Interviewer: How does the starting minibinder sit on its target, an RNA 2',3'-cyclic phosphodiesterase from unclassified Chloroflexota?

Starting design: QLKKYSQEEIQEAIYDYWDEGREDGNDEVYDFLRKVIKAQFDLNRKFFDENDISFDKFFDAFLDYLSEGQPTANSFEYFLRLFKEDVEERRRQ

Target: MRLFIAIPLPSDVAASAFAALPDLAGLRRVEPELMHLTLAFLGSTPDDRLDAVIAAVRSAADGHAAFDIELDHAGRFPKSGPPRVAWLGMSAGADDASALATAVRDALVARSIAFDEKPFRAHVTLGRVREKATTKEARAIATALDAVRMSPLRFTADAVHVIESHVSSKGPRYTSRAAVPLSVGGKRVGGSPGDDHRARDDRRSVPRPPRA

Backbone model:
Amino acid sequence: MRLFIAIPLPSDVAASAFAALPDLAGLRRVEPELMHLTLAFLGSTPDDRLDAVIAAVRSAADGHAAFDIELDHAGRFPKSGPPRVAWLGMSAGADDASALATAVRDALVARSIAFDEKPFRAHVTLGRVREKATTKEARAIATALDAVRMSPLRFTADAVHVIESHVSSKGPRYTSRAAVPLSVGGKRVGGSPGDDHRARDDRRSVPRPPRA
Amino acid sequence: QLKKYSQEEIQEAIYDYWDEGREDGNDEVYDFLRKVIKAQFDLNRKFFDENDISFDKFFDAFLDYLSEGQPTANSFEYFLRLFKEDVEERRRQ
């Protein structure tokens, strides 16, 4: 099975993140239901290791309180030349997300579970540039990303998911194999957005997580 | 004319893309991966034409697949098989 470990966006926050960019020719937009903050990429994982992956996430989550995230700026990969990935970044919650990602990765190492060891970079993918995008389209995407001005999009990270990715001709398909709650005590007044944090298997286009 | 690449050549193109082509913007590595995968798509042209699958859709799906975890040996062969199976399953629906 192919796995990654992530925090899904609540539906109202995902809808607002989707609205951060206009429709742009040559940009494949991530569907709001698929938006997430990736903590670790495992990739191909033996089916009999799933319980060990879930145990690693539970071990990491025990040491970490729920925390607030503020998505507050747009960026792209690569940083220069034609863009390939559009994303939202965060300042508030970045240190907590990094600490949680480190704890998850350390727990995977303790269990001899392979993962992508490139440095963690907290971000939420908004879209990917199409293979056929023209130079003019790519420049327009870069200009639009540079011009993004946004009020912070706030949510509470309160669970870590183990997500299975499926190959699909109709865009990405995700199945949540586990949702592991973080510890109580870090939550802001007014609560979480109240939405289901699971990815859905519905044949839609997928976010492409960036890599370091 | 159709060019065949060995499994080793395909996998090397994938690893080079993984290391240098994704976020670092190495266009030579990206373009070579595209060329290699195009050749594999063209070897399967009859299947893809019959199912109205463009190279662009196929290549975008493959790059999405690569973005979701580290490549392994036979990554492309595994992806191609699963992609074709998914296309056939959806056609029956």
């Amino acid at each position: 099975m192919r796995l990654f470990i992530a925090i899904p966006l609540p539906s109202d926050v995902a809808a607002s993140a989707f609205a951060a960019l206009p429709d742009l020719a040559g940009l494949r937009r991530v569907e709001p239901e698929l938006m997430h903050l990736t903590l670790a990429f495992l990739g191909s994982t033996p089916d009999d290791r799933l319980d060990a992956v879930i145990a690693a996430v539970r071990s990491a989550a025990d040491g970490h309180a729920a925390f607030d995230i503020e998505l507050d700026h747009a960026g792209r990969f690569p940083k220069s030349g034609p863009p390939r990935v559009a994303w939202l970044g965060m300042s508030a919650g970045a240190d907590d997300a990094s600490a949680l990602a480190t704890a998850v990765r350390d727990a995977l190492v303790a269990r001899s579970i392979a993962f992508d060891e490139k440095p963690f970079r907290a971000h939420v993918t908004l879209g990917r540039v199409r293979e056929k995008a023209t130079t003019k389209e790519a420049r327009a995407i870069a200009t639009a990303l540079d011009a993004v001005r946004m009020s912070p999009l706030r949510f509470t990270a309160d669970a870590v998911h183990v997500i299975e990715s499926h190959v699909s001709s109709k865009g990405p398909r995700y199945t949540s194999r586990a949702a592991v709650p973080l510890s109580v005590g870090g939550k802001r007044v007014g609560g979480s957005p109240g939405d289901d944090h699971r990815a859905r298997d519905d044949r839609r286009s997928v976010p492409r997580p960036p890599r370091a | 004319q159709l060019k065949k690449y060995s499994q080793e050549e395909i996998q090397e193109a994938i690893y080079d893309y993984w290391d240098e082509g994704r976020e670092d913007g190495n266009d030579e590595v990206y373009d070579f991966l595209r060329k290699v995968i195009k050749a594999q798509f063209d070897l399967n042209r009859k299947f893809f034409d019959e199912n109205d699958i463009s190279f662009d859709k196929f290549f975008d799906a493959f790059l999405d697949y690569l973005s979701e975890g580290q490549p392994t040996a036979n990554s492309f062969e595994y992806f191609l098989r699963l992609f074709k199976e998914d296309v056939e399953e959806r056609r029956r629906q």

Designer: The binder's third helix lies against target Arg2, Arg28, Arg128, Ser165 and Tyr174, and its fourth meets the loop around Val167. The first two reach target Lys118, Arg84 and Glu131. Every structure and binding effect here is computed, not measured.

Interviewer: What does D64L+Y65Q do to the binder?

Designer: It is predicted to impair binding, and no reliable placement emerges. Leucine cannot keep Asp64's salt bridges to target Arg28 and Arg128, while glutamine lacks the ring Tyr65 rests against target Arg2 and Val167.

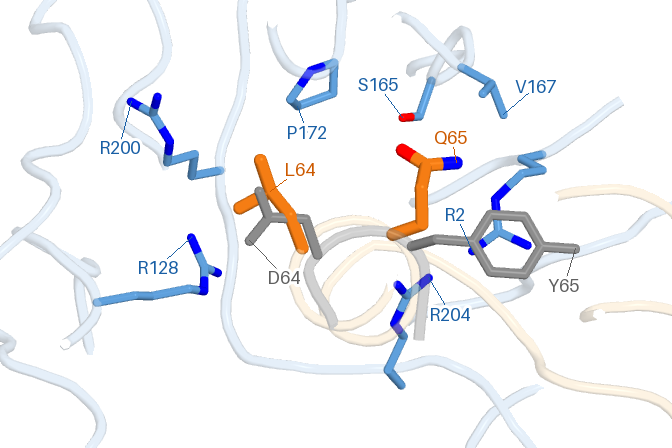
D64L+Y65Q near target Arg2, Arg128 and Val167, with old side chains gray, new ones orange and target residues blue. Here and below, any dashes link polar atoms that lie close in one sampled model; the text follows the consensus of the predictions, so the two can differ.

Interviewer: And D27E+E68K?

Designer: This candidate is predicted to bind far worse, its position uncertain. Originally, Asp27 pairs with target Arg84, and Glu68 hydrogen-bonds to target Ser165 and Tyr174. Lysine cannot accept those hydrogen bonds.

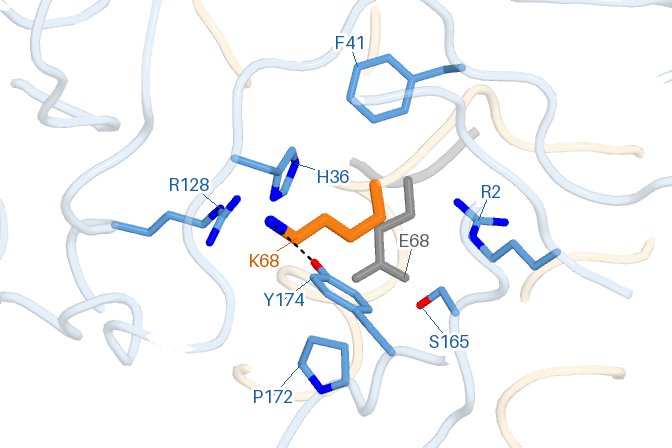
E68K with target Arg2, Ser165 and Tyr174.

Interviewer: What about D56K+E68L?

Designer: It is computed to be strongly unfavorable, with no dependable structure. Replacing Asp56 could ease repulsion from target Glu131, but leucine forfeits Glu68's hydrogen bonds.

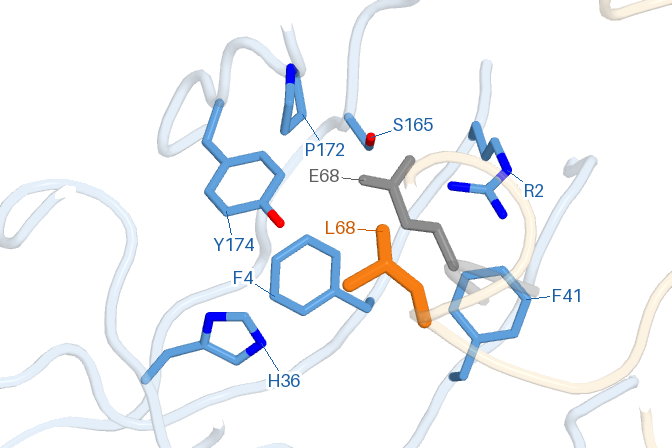
E68L with target Phe41, Ser165 and Tyr174.

Interviewer: How does D24T+R34Q fare?

Designer: The pair is predicted to be harmful. Loop residue Asp24 only grazes target Pro78, whereas Arg34 forms a salt bridge with target Glu131. Losing that charge may matter, though the new contacts are unclear.

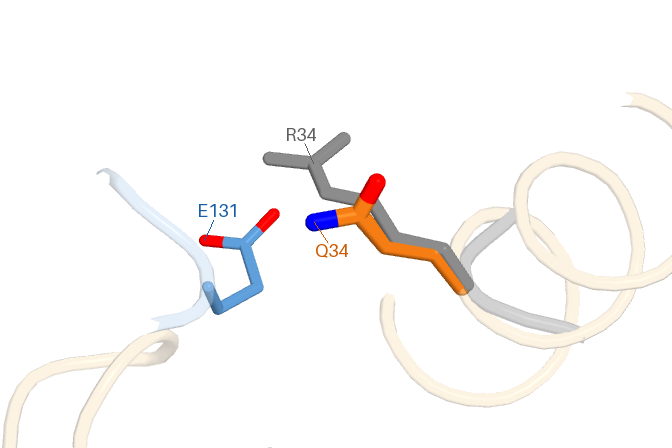
R34Q overlaid on the earlier pose, beside target Glu131.

Interviewer: What comes of E68R+G69A?

Designer: It is predicted to impair binding severely, leaving no trustworthy arrangement. Arginine reverses Glu68's charge near target Arg2, and alanine may constrain the loop where Gly69 skims target Phe41.

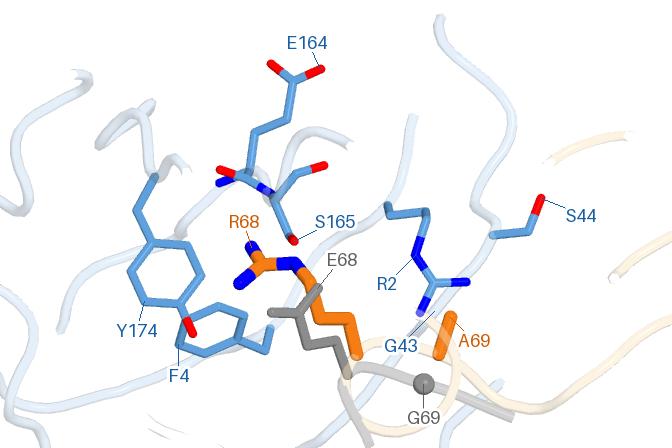
E68R+G69A overlaid on the earlier pose, near target Arg2, Gly43 and Tyr174.

Interviewer: And E68F+D86N?

Designer: These swaps are predicted to be very harmful, and the docking is unresolved. Phenylalanine cannot reproduce Glu68's polar contacts, while asparagine may alter Asp86's hydrogen bonds to target Ser169.

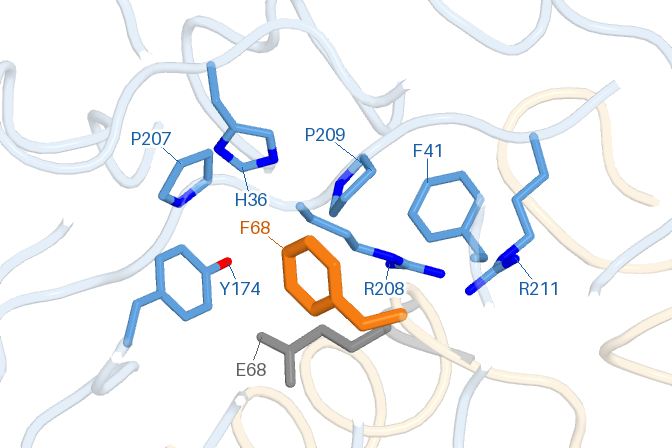
E68F overlaid on the earlier pose, near target His36, Phe41 and Tyr174.

Interviewer: What about Y30D+G69D?

Designer: It is predicted to bind worse, without a clear placement. The Tyr30 ring leaning on target Arg84 disappears, and flexible Gly69 acquires a charge. Either could contribute.

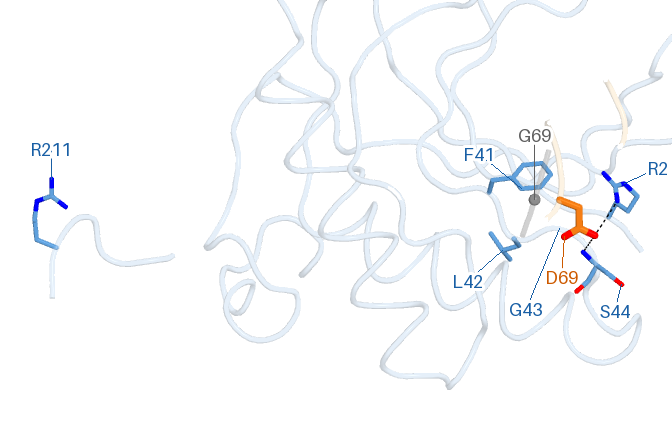
G69D with target Arg2, Phe41 and Gly43.

Interviewer: How about W18D+S67D?

Designer: This is predicted to improve binding greatly and becomes the running best. Trp18 lay against target Asp116, with a backbone hydrogen bond to Lys118; Asp18 forms a salt bridge with that lysine, despite Asp116's nearby charge. Ser67 only brushed target Arg128, which Asp67 now bridges. Both acids plausibly complement this basic surface.

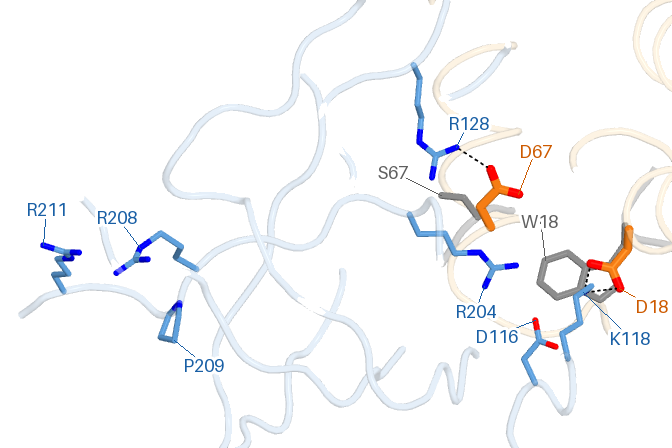
W18D+S67D with target Asp116, Lys118 and Arg128.

Interviewer: From there, what does R34E+E68I do?

Designer: It is computed to be highly unfavorable. Glu34 faces target Glu131 with a like charge where Arg34 attracted it. Ile68 touches target Phe4 but loses the hydrogen bonds to Ser165 and Tyr174, and the binder shifts.

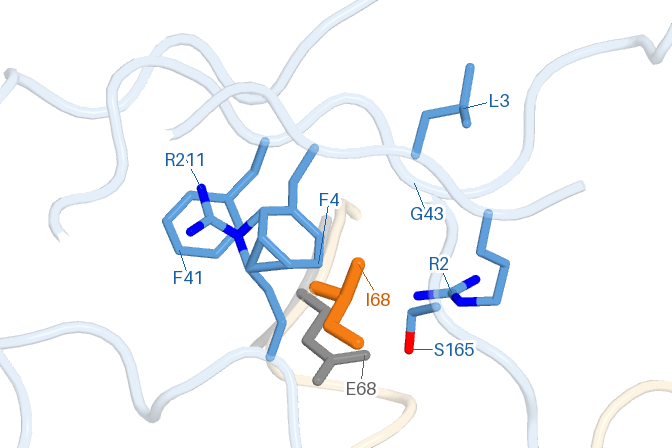
E68I with target Phe4, Gly43 and Ser165.

Interviewer: And D27E+A61V?

Designer: The pair is predicted to be helpful and is carried forward. Position 27 gives up its bridge to target Arg84, and position 61 still scarcely reaches the target. Binder Tyr30 and Tyr65 gain hydrogen bonds to target Arg84 and Arg2, so the benefit may be indirect.

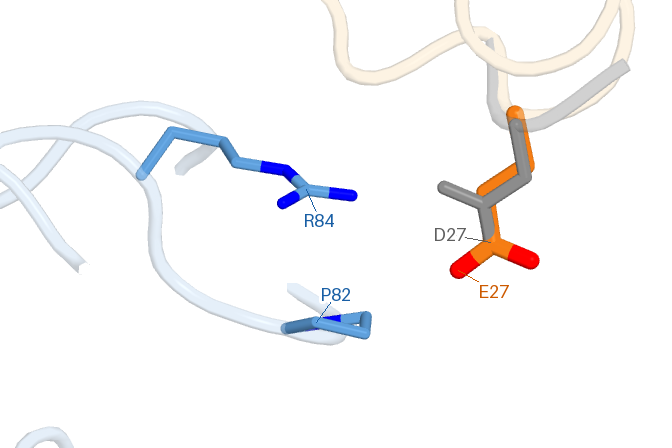
D27E with target Pro82 and Arg84.

Interviewer: What happens with G69N+F83Q?

Designer: It is predicted to bind much worse, with no credible complex. Asparagine may restrict the loop, and glutamine removes the ring Phe83 sets against target Ser169.

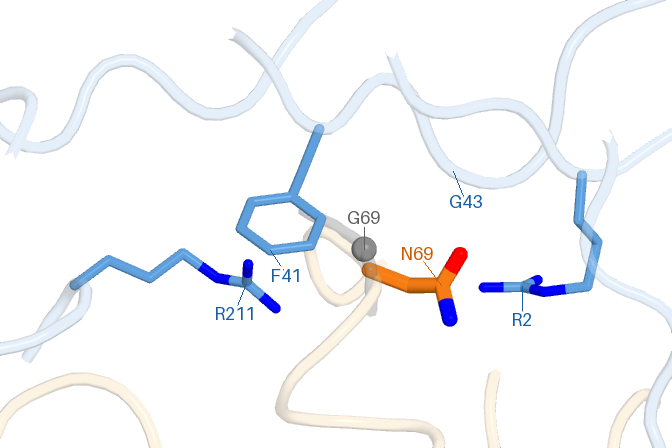
G69N with target Arg2, Phe41 and Gly43.

Interviewer: And D60W+L82Y?

Designer: This is predicted to be harmless but no gain, so the running best stays. Trp60 lies against target Arg28 and Arg128, giving up Asp60's bridge to Arg28, while binder Asp56 gains one to target Arg130, perhaps compensating. Tyr82 keeps leucine's contact with target Val167.

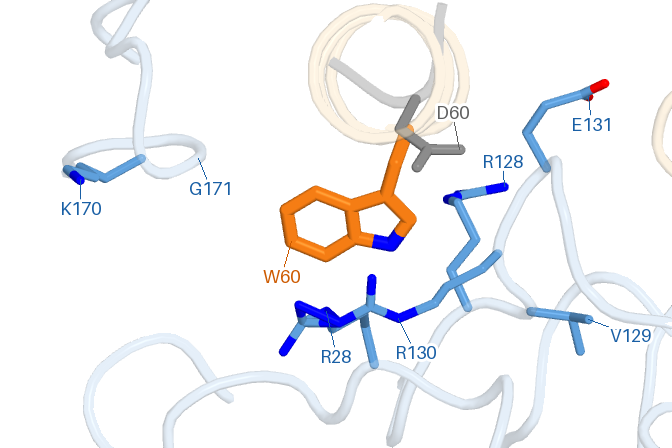
D60W with target Arg28, Arg128 and Arg130.

Interviewer: What about D60P+E68Q?

Designer: It is predicted to impair binding sharply. Pro60 loses Asp60's hold on target Arg28 and Glu131 and may distort the third helix. Gln68 hydrogen-bonds to target Arg2 and Ser165, but no longer to Tyr174.

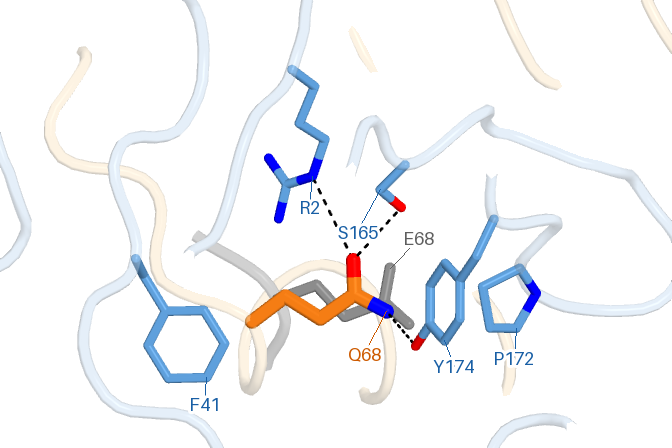
E68Q with target Arg2, Ser165 and Tyr174.

Interviewer: How does D24Y+A73E compare?

Designer: It is computed to be roughly neutral and is not kept. Position 24 stays at the fringe near target Pro78, and Glu73 loses alanine's contact with target Gly43 and Ser44, which seems dispensable.

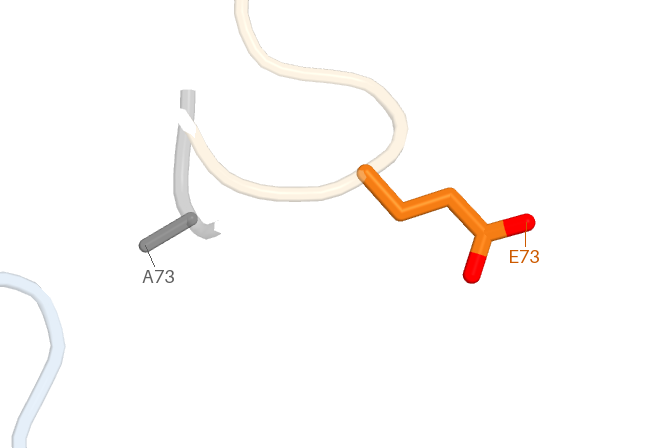
A73E, with the old binder overlaid on the new pose and no target residue close enough to draw.

Interviewer: And Y30F+E68K?

Designer: The candidate is predicted to bind far worse and cannot be placed reliably. Phenylalanine lacks the hydroxyl of Tyr30, which hydrogen-bonds to target Arg84 and Glu131, and lysine again reverses Glu68's charge.

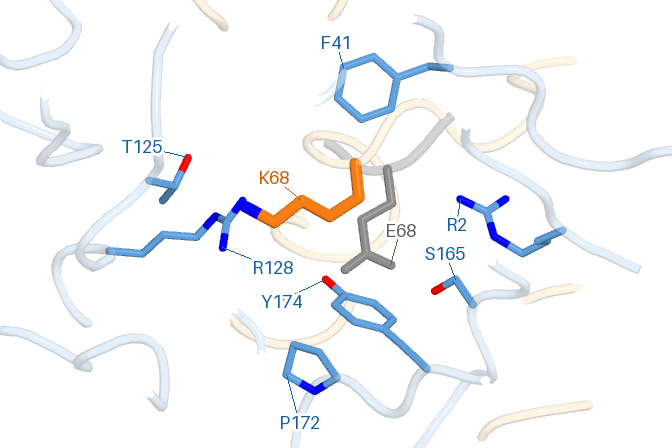
E68K overlaid on the earlier pose, near target Arg2, Ser165 and Tyr174.

Interviewer: What does F59T+L66I do?

Designer: It is computed to be favorable, making it the running best. Thr59 touches target Glu131 as phenylalanine did, and Ile66 just reaches target Arg2, where leucine had no steady contact. Those contacts explain little, but the binder shifts and Glu68 gains a salt bridge to Arg2, which may help.

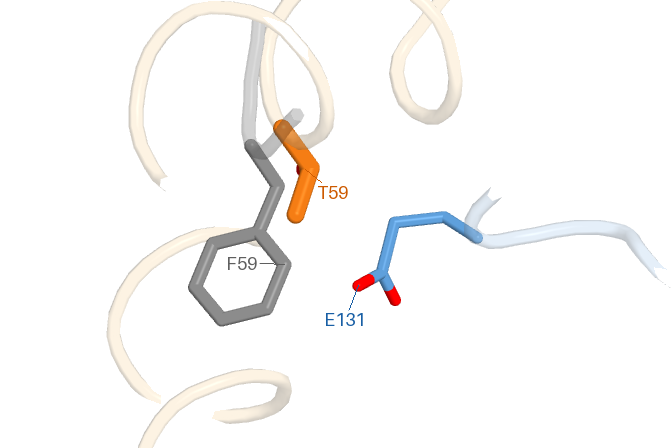
F59T beside target Glu131.

Interviewer: And K57H+E68Q?

Designer: Together they are predicted to be harmful. His57 trades lysine's like-charge encounter with target Lys170 for a hydrogen bond to Ser169's backbone. Gln68, however, loses the salt bridge to target Arg2 and the bond to Tyr174, probably the greater cost.

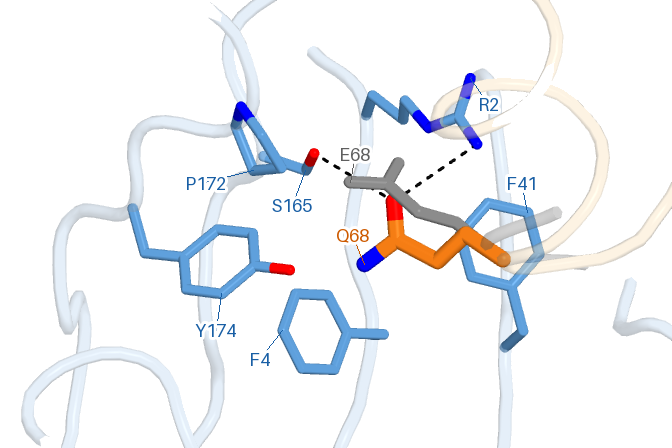
E68Q with target Arg2, Phe41, Ser165 and Tyr174.

Interviewer: What about Y65F+L82K?

Designer: Binding is predicted to be about unchanged, so neither swap is kept. Phe65 loses a hydrogen bond to target Arg2 but retains the backbone bond and still rests on Arg2 and Val167. Lys82, like leucine, touches Val167.

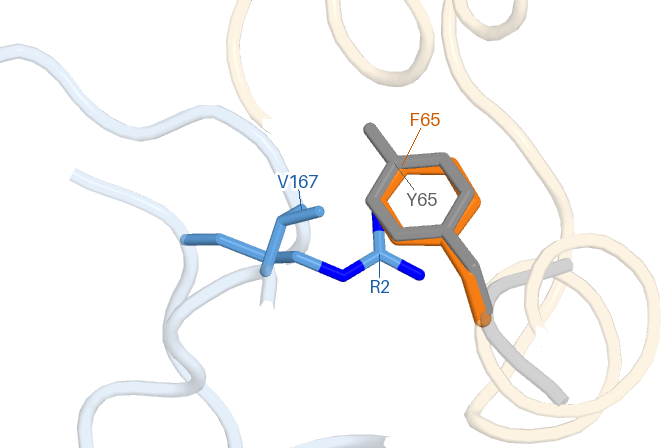
Y65F with target Arg2 and Val167.

Interviewer: Which design comes out best overall?

Designer: The one carrying W18D+D27E+F59T+A61V+L66I+S67D, which is predicted to bind far better than the start, with a confidently modelled interface.

Its sequence: QLKKYSQEEIQEAIYDYDDEGREDGNEEVYDFLRKVIKAQFDLNRKFFDENDISFDKFTDVFLDYIDEGQPTANSFEYFLRLFKEDVEERRRQ

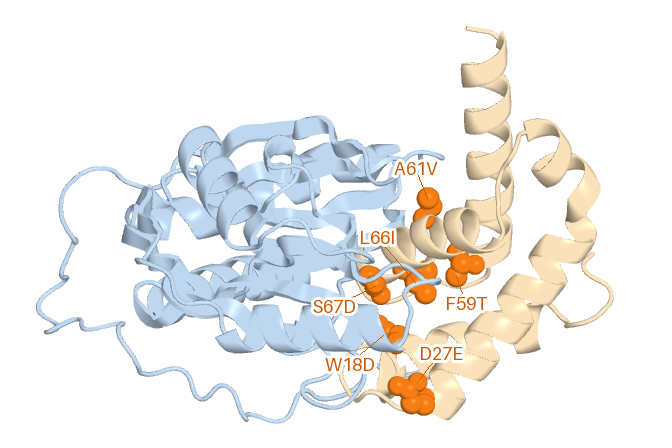
The whole final complex, with the target pale blue, the binder pale orange and side chains that differ from the start as orange spheres.

Interviewer: So what does this target want from a binder?

Designer: The predictions favor acids facing its basic residues: binder Asp18 at target Lys118, Asp64 at Arg28 and Arg128, and Asp67 at Arg128. The most consistent signal is binder Glu68, which links target Arg2, Ser165 and Tyr174. Every candidate replacing it is predicted to bind worse, even with glutamine, though the swaps come in pairs, so individual roles remain inferences.

They also favor binder Arg34 opposite target Glu131, Tyr30 against Arg84, an aromatic ring at position 65 beside Arg2 and Val167, and Phe83 against Ser169. Binder positions 24, 73 and 82 look tolerant, and position 60 appears to accept tryptophan. The predictions argue against proline there, against replacing binder Gly69, and against an acid at position 34, where the target's own charge is negative.